# Substitutions in a nanobody against a PIN domain-containing protein

The target is a PIN domain-containing protein from Pseudomonadota.

Target sequence: MIGVDTNILLRLWLDDDPAQGRRIDALLAEHGGAPGSLLVTDVVLAEAVWTLRSAFSQDKAAQLSAVRSLLDEAAFAFEDREAIGRAVAMFESASCGFSDCLVVAKHAHQGCDFTATFDRAMRKLPGVRVL

Starting nanobody, numbered sequentially along the chain: QVKLEESGGGLVQAGGSLRLSCAASGRTSTIVRMGWFRQTPGKERELVAAINVLGDTTHYADSVKGRFTISRDNAKSTVYLQMNSLKPEDTAVYYCAARTMLTRKNYWGPGTQVTVSS

All structures here are computed, and every outcome is a prediction drawn from the modelled interface rather than a measurement.

## Around the target's D15, D25 and D72

Problem. The starting design is the reference. Its V32 rests against target W13, and its R99 forms a salt bridge with target D15. What do V32N and R99K do to affinity?

Solution. They leave predicted affinity about the same. N32 hydrogen-bonds to the backbone of target L12, and K99 keeps the salt bridge, while binder G55 and M101 lose contacts. Gains and losses may cancel, and the reference stays.

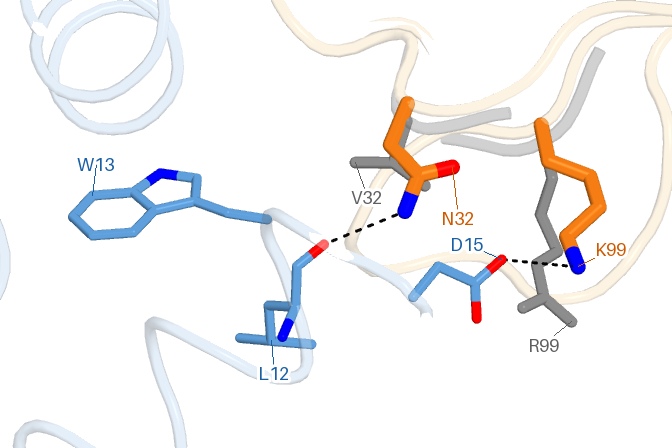
V32N and R99K beside target L12, W13 and D15, with old side chains gray, new ones orange and target residues blue. Here and below, any dashes link polar atoms that lie close in one sampled model; a bond that most other predictions lack is treated as absent in the text.

Problem. Binder R27 hydrogen-bonds to the backbone of target D72, and the backbone of binder G55 to target Q58. Would R27Y with G55P bind any differently from the reference?

Solution. No, essentially no differently in the prediction, so neither is kept. Y27 finds no stable contact, P55 only grazes target L14 and Q58, and binder L54 leaves target W13 and L14. Both original hydrogen bonds seem dispensable.

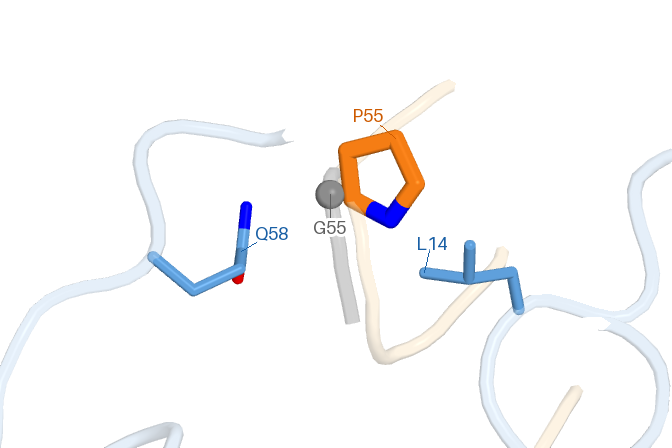
G55P beside target L14 and Q58.

Problem. V32Y puts an aromatic ring where the binder's valine meets target W13. Does this mutant bind better or worse than the reference?

Solution. It is predicted to bind worse. Y32 lies against target D15 and hydrogen-bonds to it, while binder R99 loses its salt bridge there. Tyrosine probably displaces a more valuable charged partner.

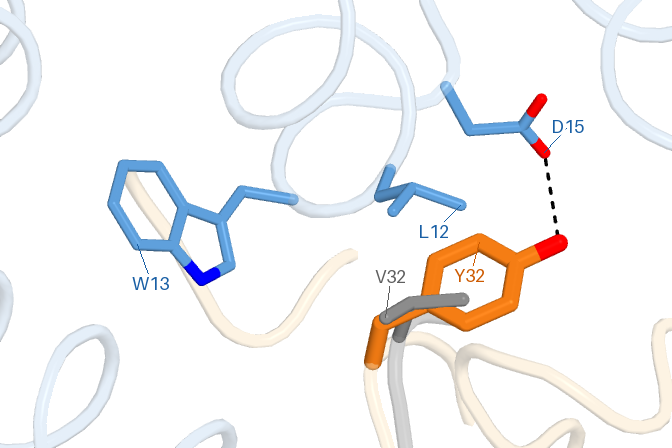
V32Y beside target L12, W13 and D15.

Problem. Binder L102 nestles among target L12, L28, L38, E73 and F76. Binder R104 forms salt bridges with target D15 and D25 and leans on D25 and L28. What is the verdict on L102Y with R104W?

Solution. Very unfavourable, with much weaker predicted binding. The mutant cannot be placed reliably on the target, so its contacts are unknown. Two bulky rings may not fit, and tryptophan cannot replace arginine's charge.

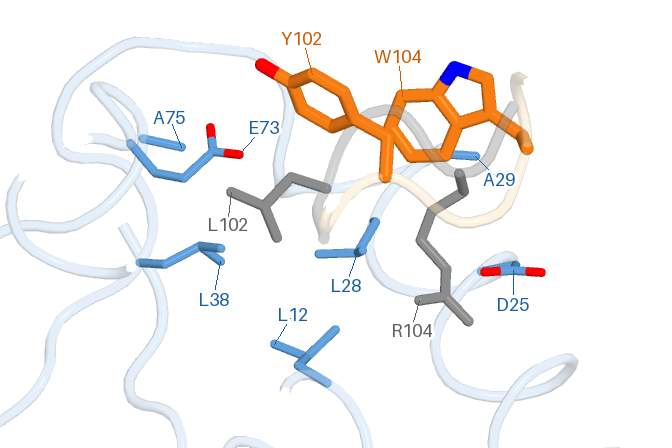
L102Y and R104W laid onto the reference pose, near target L12, D25, L28, L38 and E73.

Problem. Binder S29 hydrogen-bonds to target D72, and binder R33 forms a salt bridge with target D15. What happens to binding with S29N and R33H?

Solution. It is expected to go down. N29 keeps the bond to D72, while H33 touches D15 and hydrogen-bonds to it. Histidine is mostly uncharged, so the lost salt bridge is the likelier cause, though the substitutions are not tested separately.

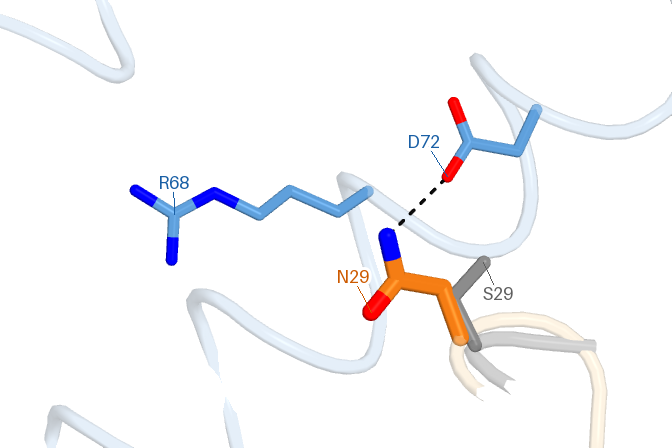
S29N beside target R68 and D72.

## The surface around the target's W13

Problem. Binder V32 sits against target W13. What does V32W do to affinity?

Solution. It reduces predicted affinity. W32 hydrogen-bonds to the backbone of W13 and touches target W13, S65 and S69, but binder S29 and T30 lose their hold on target D72 and E73. Making room for the ring probably shifts the binder's CDR1 loop.

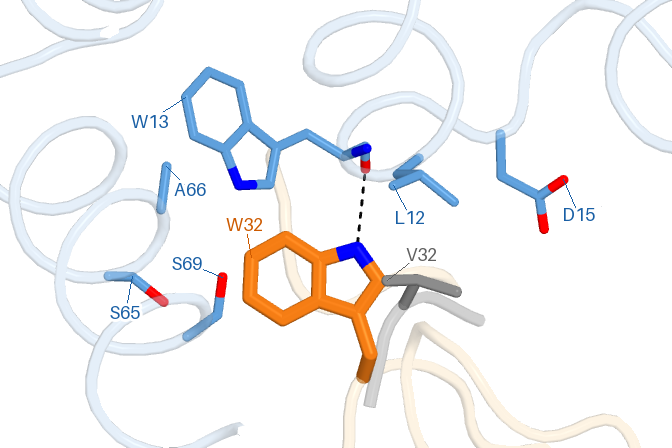
V32W beside target W13, S65 and S69.

Problem. Binder L54 touches target W13, L14, L52 and A62, and the backbone of binder G55 bonds to target Q58. Would L54I with G55S change how the nanobody binds?

Solution. Yes, it is predicted to bind more strongly, and this mutant becomes the reference. I54 settles against target S65 and A66, while S55 only brushes L14 and Q58. Binder N52 gains a hydrogen bond to the backbone of target W13, and binder S29 adds packing against D72, although binder M101 leaves W13. The pair may seat the CDR2 loop better, but neither substitution can take sole credit.

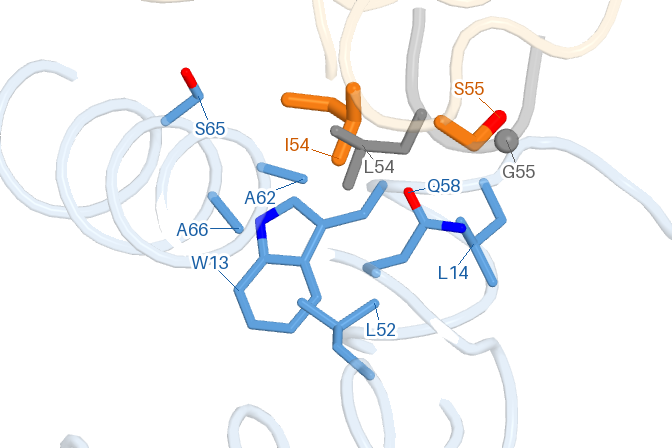
L54I and G55S beside target W13, L14, Q58, S65 and A66.

Problem. Binder M101 now touches target L12, S69, L70 and F76. Does the M101I mutant bind better or worse than the reference?

Solution. It is predicted to bind better and becomes the reference. I101 contacts target L12, W13, E73 and F76. Branched and less flexible than methionine, isoleucine may fill this largely hydrophobic patch while giving up less freedom of motion.

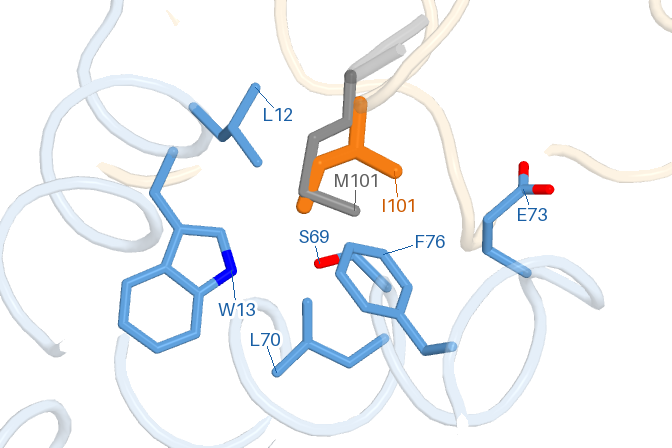
M101I among target L12, W13, S69, L70, E73 and F76.

## The target's L28 patch and its acidic neighbours

Problem. Binder R33 forms a salt bridge with target D15, and binder R104 with both D15 and D25. What is the verdict on R33Y with R104K?

Solution. Unfavourable, with weaker computed binding. Y33 hardly reaches D15, and K104 rests on D25 without a salt bridge. Lysine keeps the charge, so arginine's reach and broad charged tip may matter, though R33Y could also explain the decline.

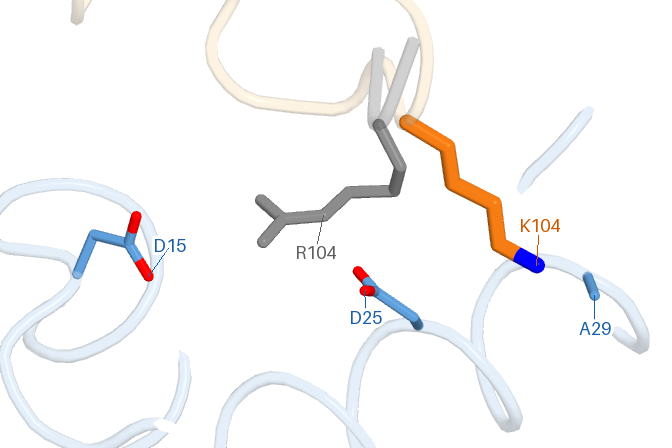
R104K beside target D15, D25 and A29.

Problem. In the reference, binder I54 touches target A62, S65 and A66, and binder L102 touches target L12, L28, L38, E73 and F76. What happens to binding with I54L and L102F?

Solution. It is predicted to fall. L54 trades S65 for target W13, while F102 leaves L12 and F76 for target G32 and A75. The ring may sit poorly in this patch, or restoring leucine at 54 may undo an earlier gain.

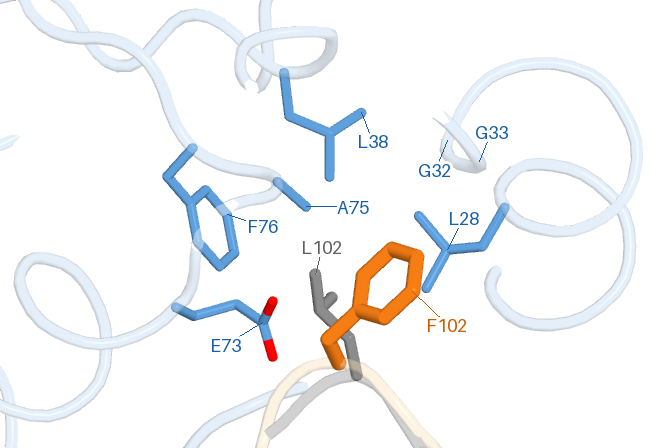
L102F among target L28, G32, L38, E73, A75 and F76.

Problem. Binder R27 bonds to the backbone of target D72, and binder L102 still lies among target L12, L28, L38, E73 and F76. What do R27K and L102I do to affinity?

Solution. They raise predicted affinity, and both pass into the reference. K27 only skims D72. I102 exchanges L12 for target A75 and keeps F76, while binder I101 gains target L70 and binder R104 gains target L28. A snugger CDR3 loop is a plausible cause, although L102I is not tested alone.

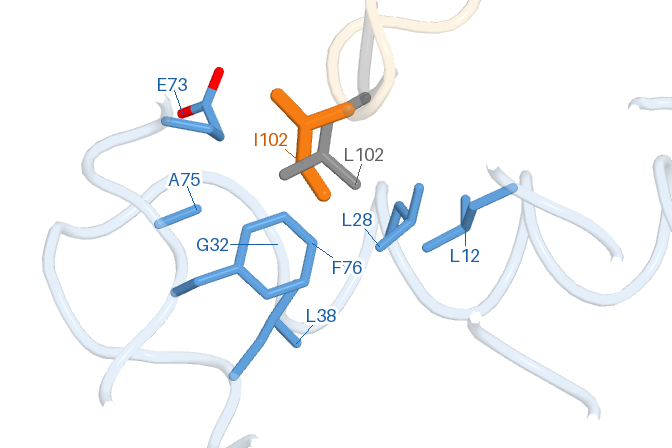
L102I among target L12, L28, L38, E73, A75 and F76.

Problem. Binder T30 lies against target D72 and E73, and binder R99 pairs with target D15. Would T30K with R99T bind any differently from the reference?

Solution. Yes, far more weakly in the prediction. K30 gains a salt bridge to E73, but T99 makes no lasting contact. Binder I102 also loses target L38, and binder R104 loses target L28. The new charge pair apparently cannot make up for the losses along CDR3.

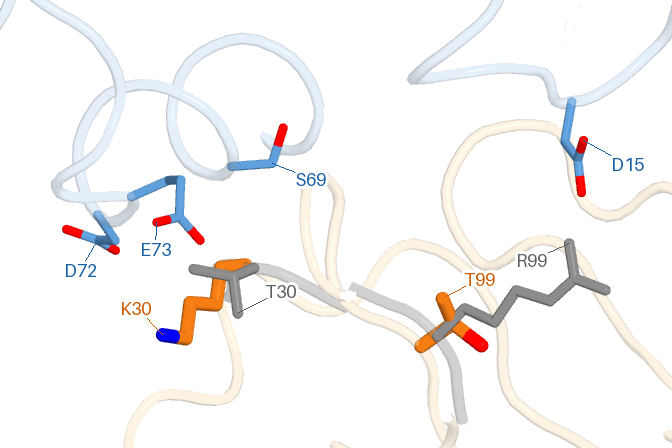
T30K and R99T beside target D15, D72 and E73.

Problem. Binder V32 now only grazes target L12 and W13, while binder R104 bridges target D15 and D25 and touches L28. Does V32S with R104I bind better or worse than the reference?

Solution. It is predicted to bind far worse. S32 has no stable partner, and I104 touches D25 but cannot form either salt bridge. Other contacts rearrange, including a new hydrogen bond from binder T100 to target E73. Since V32 makes so little contact, losing the arginine probably matters more.

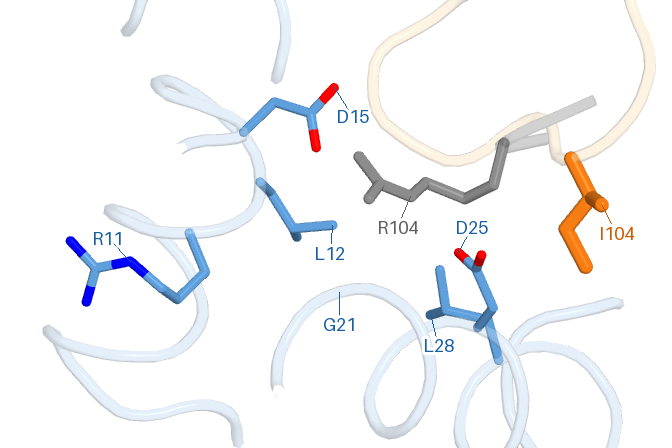
R104I beside target D15, D25 and L28.

## The edge at the target's L14 and Q58

Problem. Binder S55 makes only glancing contact with target L14 and Q58. What is the verdict on S55H?

Solution. Unfavourable: modelled binding weakens. H55 rests against L14 and hydrogen-bonds to its backbone, so the contacts do not explain the result.

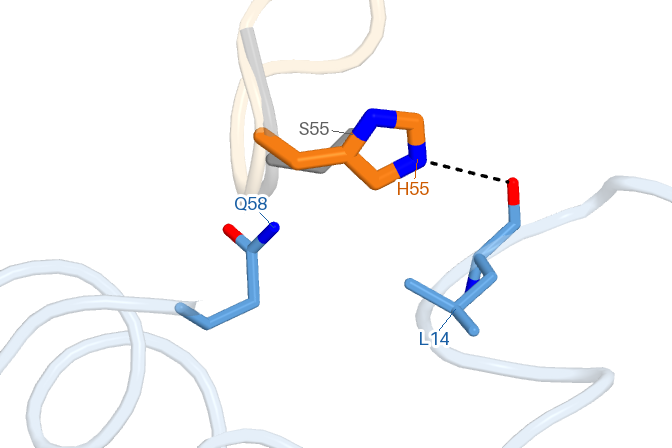
S55H beside target L14 and Q58.

Problem. Binder V32 lightly touches target L12 and W13, as binder S55 does target L14 and Q58. What happens to binding with V32K and S55R?

Solution. It is expected to drop sharply. K32 bonds to the backbone of L12 and forms a salt bridge with target D15, while R55 lies against L14. Binder R99 loses its own bridge to D15, and packing shifts at binder I54 and I101. As with V32Y, a newcomer at D15 may displace R99, though S55R could share the blame.

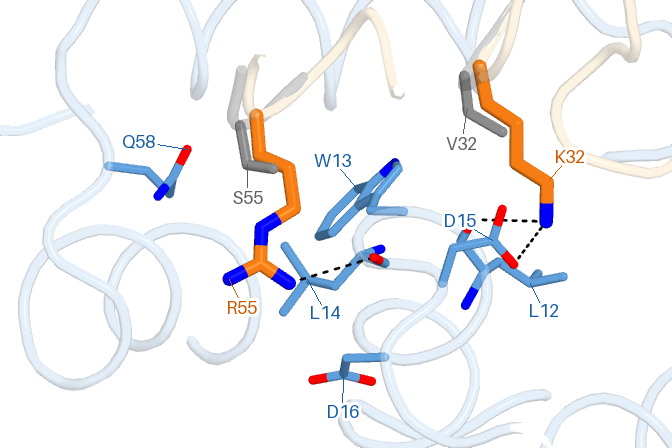
V32K and S55R beside target L12, L14, D15 and Q58.

## Packing around the target's F76 and A66

Problem. Binder I101 touches target L12, W13, S69, L70, E73 and F76, and binder I102 touches target L28, L38, E73, A75 and F76. What do I101L and I102L do to affinity?

Solution. They reduce predicted affinity. L101 loses L70 and E73, L102 trades A75 for L12, and binder R104 leaves target L28. Leucine and isoleucine are isomers, so the branching position appears to matter beyond size and hydrophobicity.

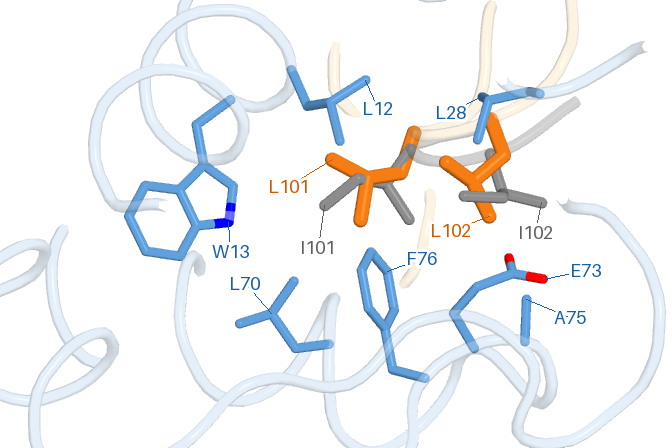
I101L and I102L among target L12, W13, L28, L70, E73, A75 and F76.

Problem. Binder I54 rests on target A62, S65 and A66, and binder I102 on target L28, L38, E73, A75 and F76. Would I54F with I102M bind any differently from the reference?

Solution. Yes, far more weakly, as computed. F54 trades A62 for target W13. M102 keeps the same partners, but binder I101 loses target S69 and L70, and binder R104 loses L28. Either replacement may unsettle neighbouring packing, which a new bond from binder R33 to the backbone of target D15 apparently cannot offset.

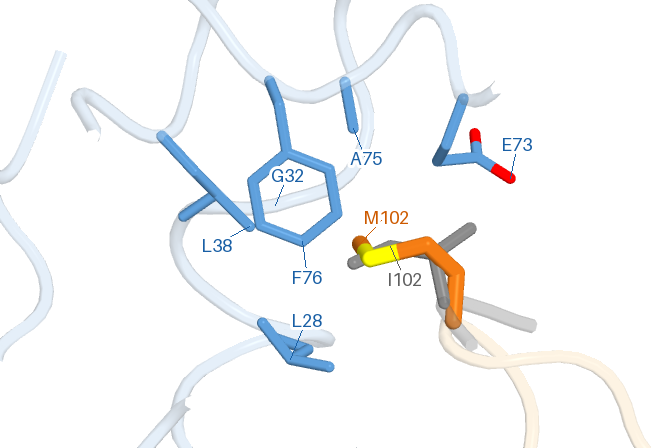
I102M among target L28, L38, E73, A75 and F76.

## The whole interface

The best design carries R27K, L54I, G55S, M101I and L102I. It is predicted to bind far better than the start, and its interface is modelled with confidence.

Final sequence: QVKLEESGGGLVQAGGSLRLSCAASGKTSTIVRMGWFRQTPGKERELVAAINVISDTTHYADSVKGRFTISRDNAKSTVYLQMNSLKPEDTAVYYCAARTIITRKNYWGPGTQVTVSS

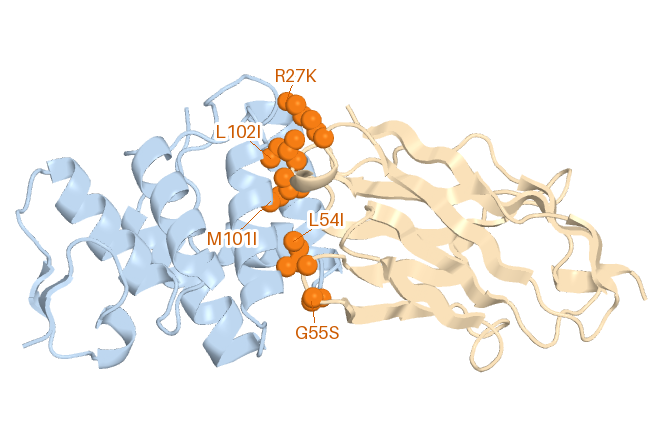
The final complex, with the target pale blue, the binder pale orange and side chains that differ from the start as orange spheres.

The predictions favour isoleucine at binder positions 101 and 102, against the hydrophobic surface around target L12, L28, L38 and F76, and at 54, against target A62, S65 and A66. Only M101I shows its benefit in isolation.

They also favour arginine at binder positions 33, 99 and 104, all paired with target D15, with R104 reaching D25 as well. Small polar side chains complete the interface: binder S29 and T30 at target D72 and E73, and binder N52 at the backbone of target W13 and L14. Binder position 27 appears tolerant.

The predictions argue against large side chains at binder positions 32 and 55. They also disfavour aromatic rings at 54 or 102 and the loss of salt bridges to target D15, though that evidence comes mostly from paired substitutions. An added contact is not expected to help if it displaces those salt bridges or loosens the packing nearby.